Q: The target is a bacterial VOC domain-containing protein.

Target sequence: MSETTKPNPVTPYLSVRNGIEAISFYEQAFGAEEAERYEFEGKLGHAALRINGGVIFMADEFPEHEAMTGNVAPPTLGDRTTFTISLQVDDADAWHQRAVEAGCTSIRDVTEEFFGRHGKVRDPYGHVWSLVTMKAKA

Starting minibinder: GKKKRKLFLGRFVFDDGEVIEILYEADFDDDDDDSDILFPALYDFVQFLRANGYRVTARRVRVTVYIPDTGKSVTADIKFRRR

The two are predicted to dock like this:
């Protein structure tokens, strides 16, 4: 019986449509591991996904409860979002390719930047991800 | 319109026998259906899971919400998966 690890101070909570299917997509695209989920009325009520040593949360939008949650998924906003998740990875080229093969659209192919290699994708649920491999410091 | 802030009791019975009770505030409307009653309980249940580090291993949870001042309750069975 371990009380163990304190929660992360900041964890993105993504709103989606078809959240149960989205779990499988993130497993395929980003190697996500489902830590936990519950379903409510045939939709995803909550999930926690481990991705590359970090965590995101995810749930379906429930328009009837928006006043309580404040959650709106990208399709409801005309496939727009207000943020990008920056995912630090060991090989941005490999991760970008994997994401595109799983169904992401490339916003920016991976290129060499002053800080390292960087590419950007939009996933089928409308969320935007930067994939970054930082240069080692001297 | 007729919404009132009430203190609800949510009782979660896990398939391994564990019972968790959560007190939470939510709006109550006479026109609320079962979904309107259950959703806030489940939303606050997520906060409980976070606080306990996701150590709950049950695969099903029976949630009962006791509606204040009515003597009535709403019950549902929720799938809960952990890997």
């Amino acid at each position: 019986m371990s009380e163990t690890t304190k929660p992360n101070p900041v964890t993105p909570y993504l709103s989606v449509r078809n959240g149960i299917e989205a779990i499988s997509f993130y497993e395929q695209a980003f190697g996500a591991e489902e830590a936990e989920r519950y379903e409510f009325e045939g939709k995803l009520g909550h999930a926690a996904l481990r991705i590359n040593g970090g965590v995101i949360f995810m749930a379906d939008e429930f328009p009837e409860h928006e006043a309580m949650t404040g959650n709106v998924a990208p399709p409801t906003l005309g496939d727009r979002t207000t943020f990008t998740i920056s995912l630090q990875v060991d090989d941005a080229d490999a991760w970008h390719q994997r994401a595109v093969e799983a169904g992401c659209t490339s916003i920016r192919d991976v290129t060499e930047e002053f800080f390292g290699r960087h590419g950007k994708v939009r996933d089928p649920y409308g969320h935007v991800w930067s994939l970054v491999t930082m240069k080692a410091k001297a | 319109g007729k919404k009132k802030r009430k203190l609800f009791l949510g009782r979660f019975v896990f398939d391994d026998g564990e019972v968790i009770e959560i007190l939470y505030e939510a709006d109550f409307d006479d026109d609320d259906d079962d979904s309107d009653i259950l959703f806030p309980a489940l939303y606050d249940f997520v906060q409980f899971l976070r606080a306990n580090g996701y150590r709950v291993t049950a695969r099903r949870v029976r949630v009962t919400v006791y509606i204040p001042d009515t003597g009535k309750s709403v019950t549902a069975d929720i799938k809960f998966r952990r890997r």

A: All structures and binding outcomes here are computed predictions, not measurements.

Q: Is binding lost with R55I in the binder?

A: No, it's predicted to be preserved. The binder's loop residue Arg55 forms a salt bridge with target Glu3, while isoleucine makes no lasting contact, so that bridge seems dispensable. The starting design remains the current lead.

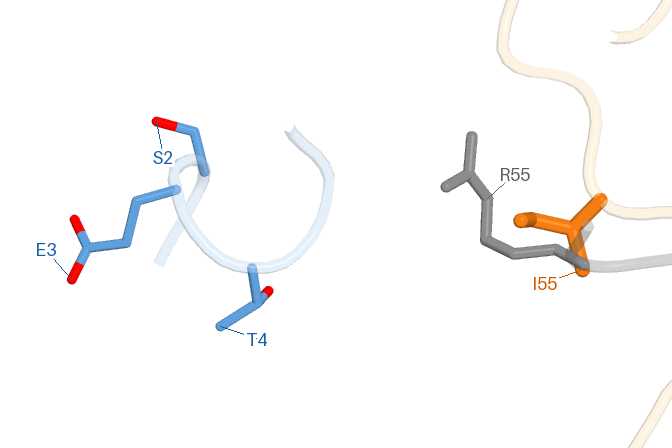
R55I near target Ser2, Glu3 and Thr4, with the old side chain gray, the new one orange and target residues blue. Each close-up shows one of several predicted models, with close polar atoms joined by dashes; the text counts only contacts that most of the models share.

Q: I78M+R81L+R83G would impair recognition of the target. True?

A: True, predicted recognition is impaired. In the lead, Ile78 on strand 4 touches target Tyr38, while Arg81 and Arg83 form salt bridges with target Glu39 and Glu34. Removing both charges may hurt, but the mutant has no reliable bound structure to show which swap matters.

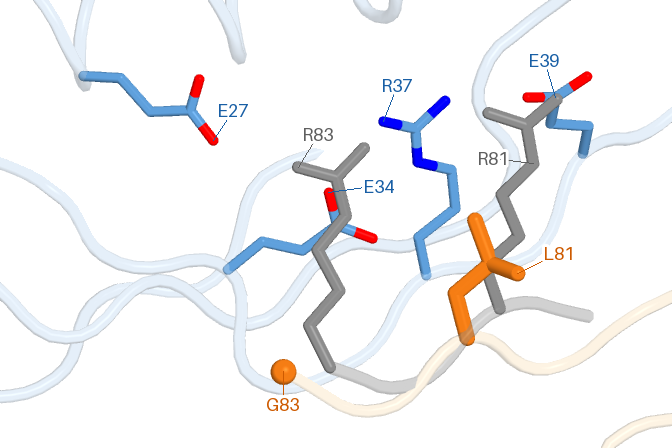
R81L and R83G near target Glu34, Arg37 and Glu39.

Q: Is L42R+Y54L+I78R predicted to bind more strongly?

A: No, it appears to bind far more weakly, and its placement is uncertain. The lead's Leu42, on helix 1, and Ile78 both lie against target Tyr38, while its Tyr54 has no stable contact. Two new charges plausibly suit that aromatic surface poorly.

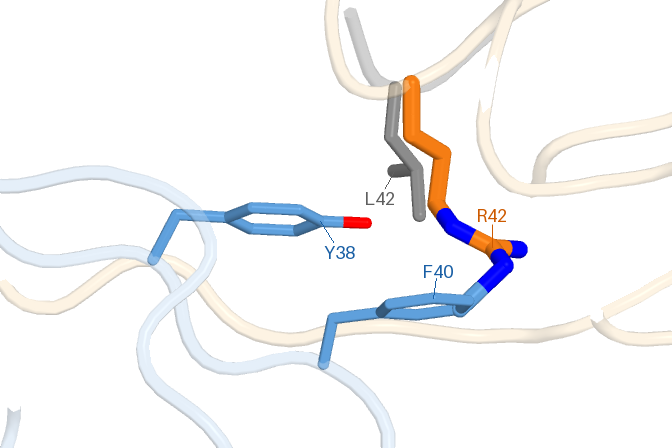
L42R beside target Tyr38 and Phe40.

Q: Would L38E+Y43F be worth keeping?

A: No, predicted binding declines sharply. On the lead's helix, Leu38 meets target Phe40, and Tyr43 meets target Met68 and Thr69. The swaps add a charge and remove a hydroxyl, but with no dependable model of the complex, the cause stays open.

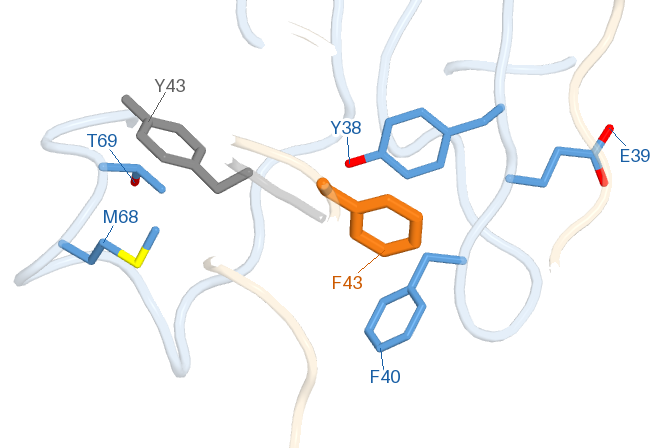
Y43F laid onto the earlier design's pose, with target Phe40, Met68 and Thr69.

Q: Is L42F+R50L+I67V affinity-enhancing, affinity-reducing or neutral?

A: Affinity-enhancing in the prediction, and it becomes the current lead. Binder Phe42 gives up leucine's packing and backbone hydrogen bond with target Tyr38, but keeps target Phe40 and reaches Gly45. Binder Leu50 retains arginine's contact with target Phe57 and adds His46, while loop position 67 stays off the interface.

Elsewhere, the binder gains contacts with target Met1, touches target Tyr38 through Leu49 instead of Ile78, and loses its Phe39 contact with target Phe40. A more hydrophobic helix may suit these rings, though no single swap can be credited.

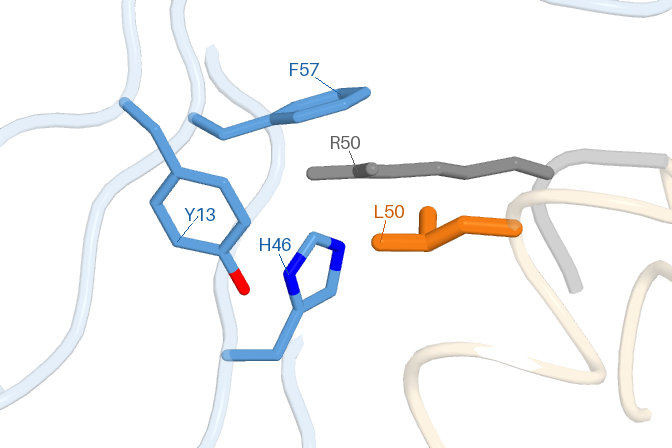
R50L among target Tyr13, His46 and Phe57.

Q: Does F80V strengthen or weaken the complex?

A: It strengthens the modelled complex and is carried forward. Valine keeps this strand 4 position against target Tyr38, which binder Phe42, Val56 and Ile78 now also reach, although Val46 lets go. The smaller side chain may let its neighbours close around the ring.

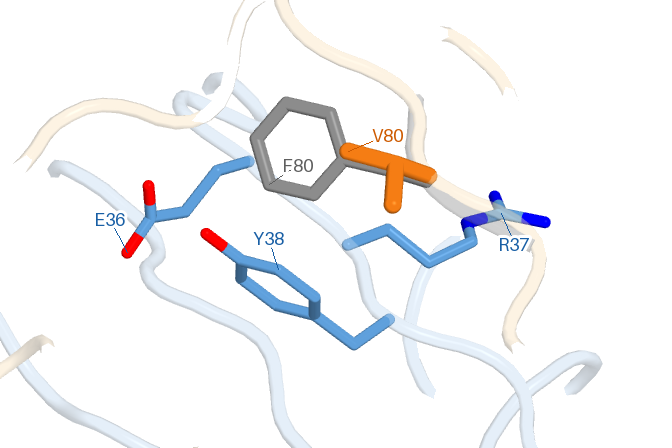
F80V beside target Glu36, Arg37 and Tyr38.

Q: Is binding lost with R11W?

A: Yes, predicted binding declines. Neither side chain at this strand 1 position holds the target, and binder Phe39 even regains target Phe40, so the contacts don't explain the result.

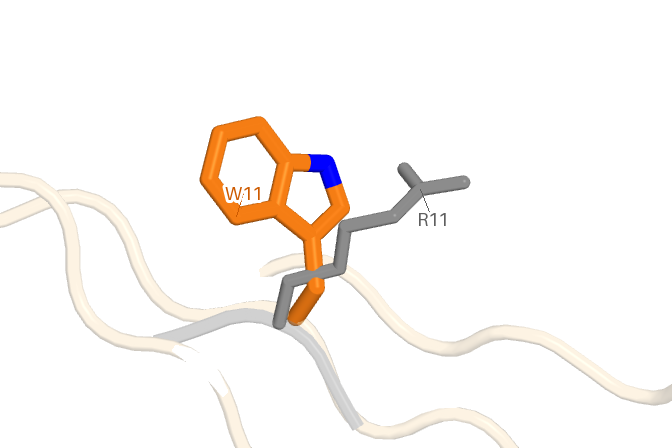
R11W, with no target residue close enough to draw.

Q: Y43D+G53E would impair recognition. True?

A: True, according to the prediction. Binder Asp43 keeps tyrosine's contact with target Met68 but loses Thr69, and the binder's loop loses the backbone hydrogen bond from Gly53 to target Thr5. Contacts with target Met1 also go. A new hydrogen bond from binder Ser35 to target His65 apparently cannot compensate.

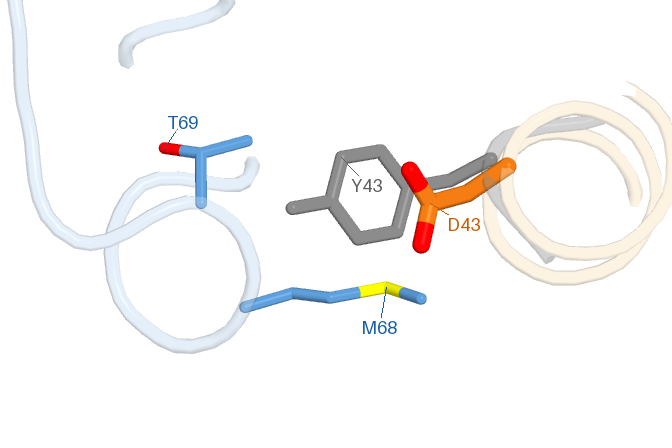
Y43D near target Met68 and Thr69.

Q: Is F14K+Y43T predicted to bind more strongly?

A: No, it appears much weaker, with no trustworthy binding arrangement. The lead's Phe14, on strand 1, rests against target Met1, and its Tyr43 against target Met68 and Thr69. Aromatic rings pair well with methionine, so losing either could be costly.

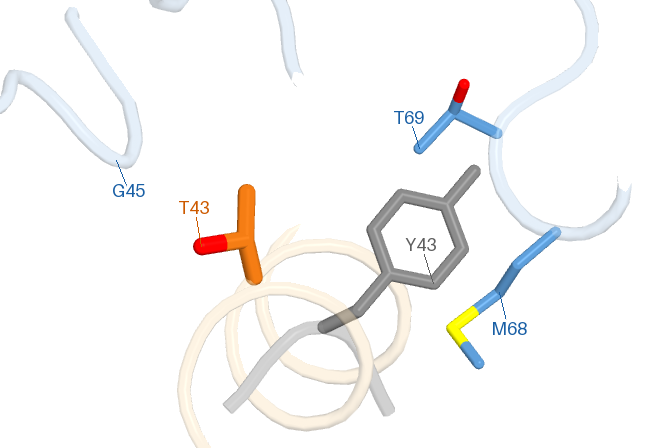
Y43T with target Gly45, Met68 and Thr69.

Q: If I20L+V46I were adopted, would it be worth keeping?

A: Yes, predicted binding improves, making this the current lead. On the helix, Val46 touches only target His46, whereas Ile46 spans target His46 and Tyr38. Binder position 20, on strand 2, loosens from target Met1, and binder Gly53 gains a backbone hydrogen bond to target Thr4. Isoleucine's extra carbon may fill a gap, but neither swap is tested alone.

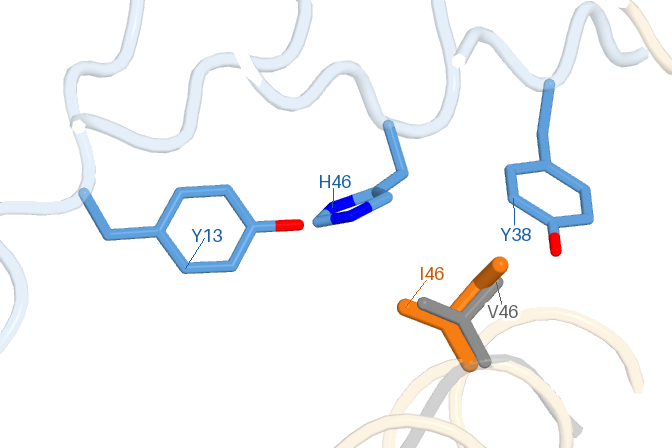
V46I among target Tyr13, Tyr38 and His46.

Q: How would you classify L38R+A76V for affinity?

A: Strongly affinity-reducing, as modelled. The lead's Leu38 and strand 4 Ala76 only graze target Phe40. Both replacements press against it, and Arg38 forms a salt bridge with target Glu41. However, binder Ser35 loses its hydrogen bond to that glutamate, which may matter more.

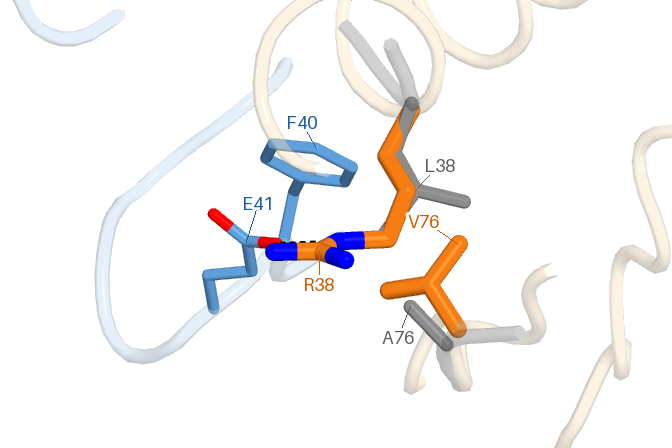
L38R and A76V beside target Phe40 and Glu41.

Q: Does L38R alone strengthen or weaken the complex?

A: It greatly weakens the predicted complex, so the damage doesn't require A76V. Target Glu41 again pairs with the arginine and loses binder Ser35. Binder Tyr54 also leaves target Glu3, while binder Arg82 reaches target Glu36. An added salt bridge need not be a net gain.

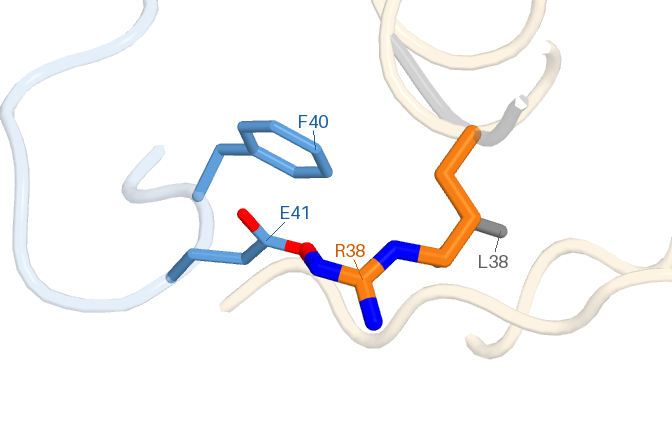
L38R beside target Phe40 and Glu41.

Q: Is binding lost with L38R+V74A?

A: Yes, computed binding falls steeply. Binder position 74, on strand 4, has no persistent contact either way. The same exchange occurs at target Glu41, and hydrogen bonds to target Met1 and Thr4 disappear, although binder Ala76 settles against target Phe40.

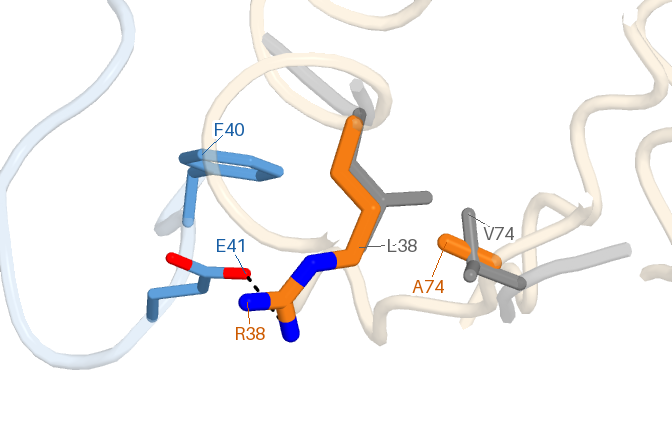
L38R and V74A with target Phe40 and Glu41.

Q: L38D would impair recognition. True?

A: True, and severely in the prediction. Aspartate only brushes target Phe40, and binder Ser35 again loses target Glu41. Since both charges fare badly, simple repulsion isn't a sufficient explanation; leucine may help position this end of the helix.

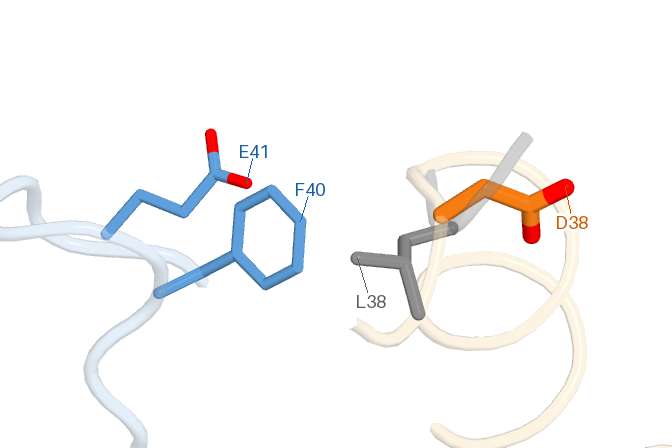
L38D beside target Phe40 and Glu41.

Q: Is L38R+P40I+Y66R expected to bind more strongly?

A: No, it appears weaker. Binder Arg38 contacts target Phe40 and Glu41, and the Ser35 bond is again missing. Binder Ile40 touches target Met68 as proline does, and position 66 on strand 3 stays uninvolved. Added contacts with target Met1 and His65 might explain why the decline is milder than with L38R alone.

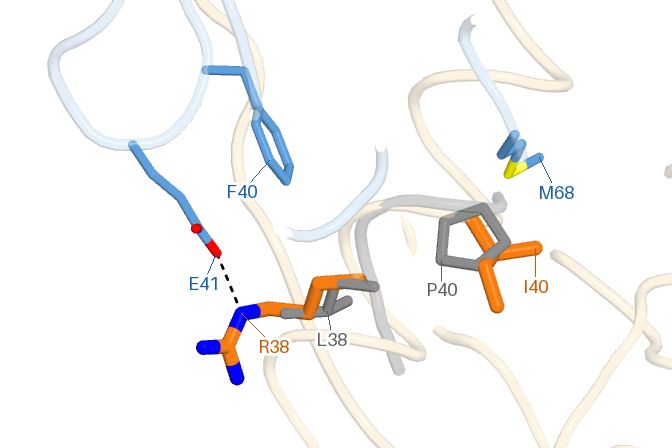
L38R and P40I with target Phe40, Glu41 and Met68.

Q: Would F45V+R55W+T57N be worth adopting?

A: No, modelled binding drops a long way. Binder Trp55 lies against target Glu36, abandoning arginine's backbone hydrogen bond with target Ser2 and contact with Thr4. The light touches of binder Phe45 on target Tyr38 and binder Thr57 on target Met1 vanish, as do hydrogen bonds to target Met1 and Thr4. Together, the swaps may loosen the hold on the target's N-terminus.

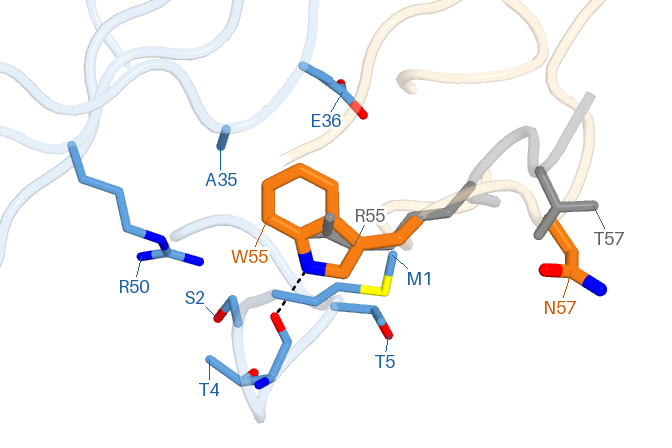
R55W and T57N near target Met1, Ser2, Thr4 and Glu36.

Q: Is V80Q affinity-enhancing, affinity-reducing or neutral?

A: It's predicted to be strongly affinity-reducing. Glutamine still touches target Tyr38, but hydrogen bonds to target Met1 and Glu41 are lost, and binder Leu50 leaves target His46. A longer, polar side chain may unsettle the packing that compact valine allows.

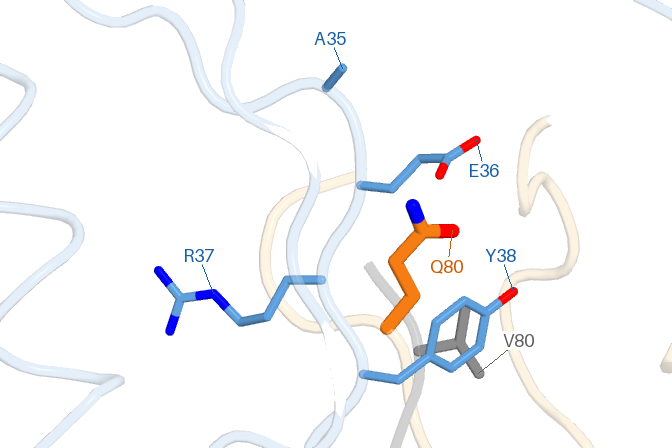
V80Q beside target Glu36, Arg37 and Tyr38.

Q: Which design comes out best overall?

A: The one carrying I20L+L42F+V46I+R50L+I67V+F80V. It is predicted to bind far better than the start, with a confidently modelled interface.

Final sequence: GKKKRKLFLGRFVFDDGEVLEILYEADFDDDDDDSDILFPAFYDFIQFLLANGYRVTARRVRVTVYVPDTGKSVTADIKVRRR

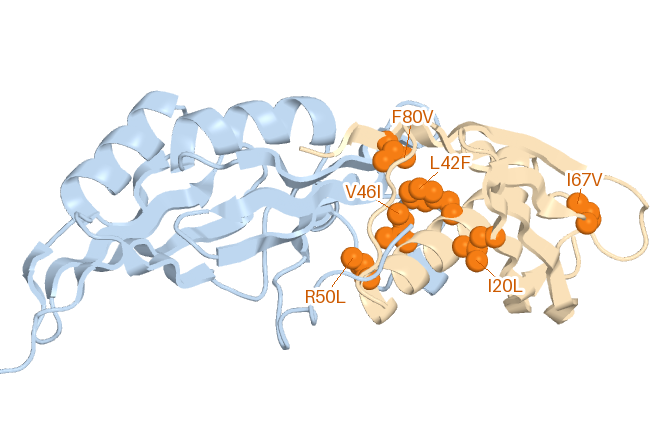
The final complex, with the target pale blue, the binder pale orange and side chains that differ from the start as orange spheres.

Q: What does this target want from a binder?

A: The predictions favor hydrophobic cover for target Tyr38, Phe40, His46 and Phe57. The binder supplies aromatic Phe42 and aliphatic Ile46, Leu49 and Leu50 from its helix, joined by Val56, Ile78 and a compact Val80. Its aromatic Phe39 and Tyr43 cover target Met68 and Thr69.

Around that core, the favored design pairs its backbone at positions 79, 81 and 83 with target Glu39, Arg37 and Ala35, and at 53 and 55 with the target's N-terminus. It also keeps its Phe14 against target Met1 and its Ser35 hydrogen-bonded to target Glu41.

In the binder, the predictions argue against either charge at 38, glutamine or phenylalanine in place of Val80, and tryptophan at 11. Less certainly, because those swaps come in combinations, they disfavor small polar residues at 43, arginine at 42 and 78, and removing Arg81 and Arg83.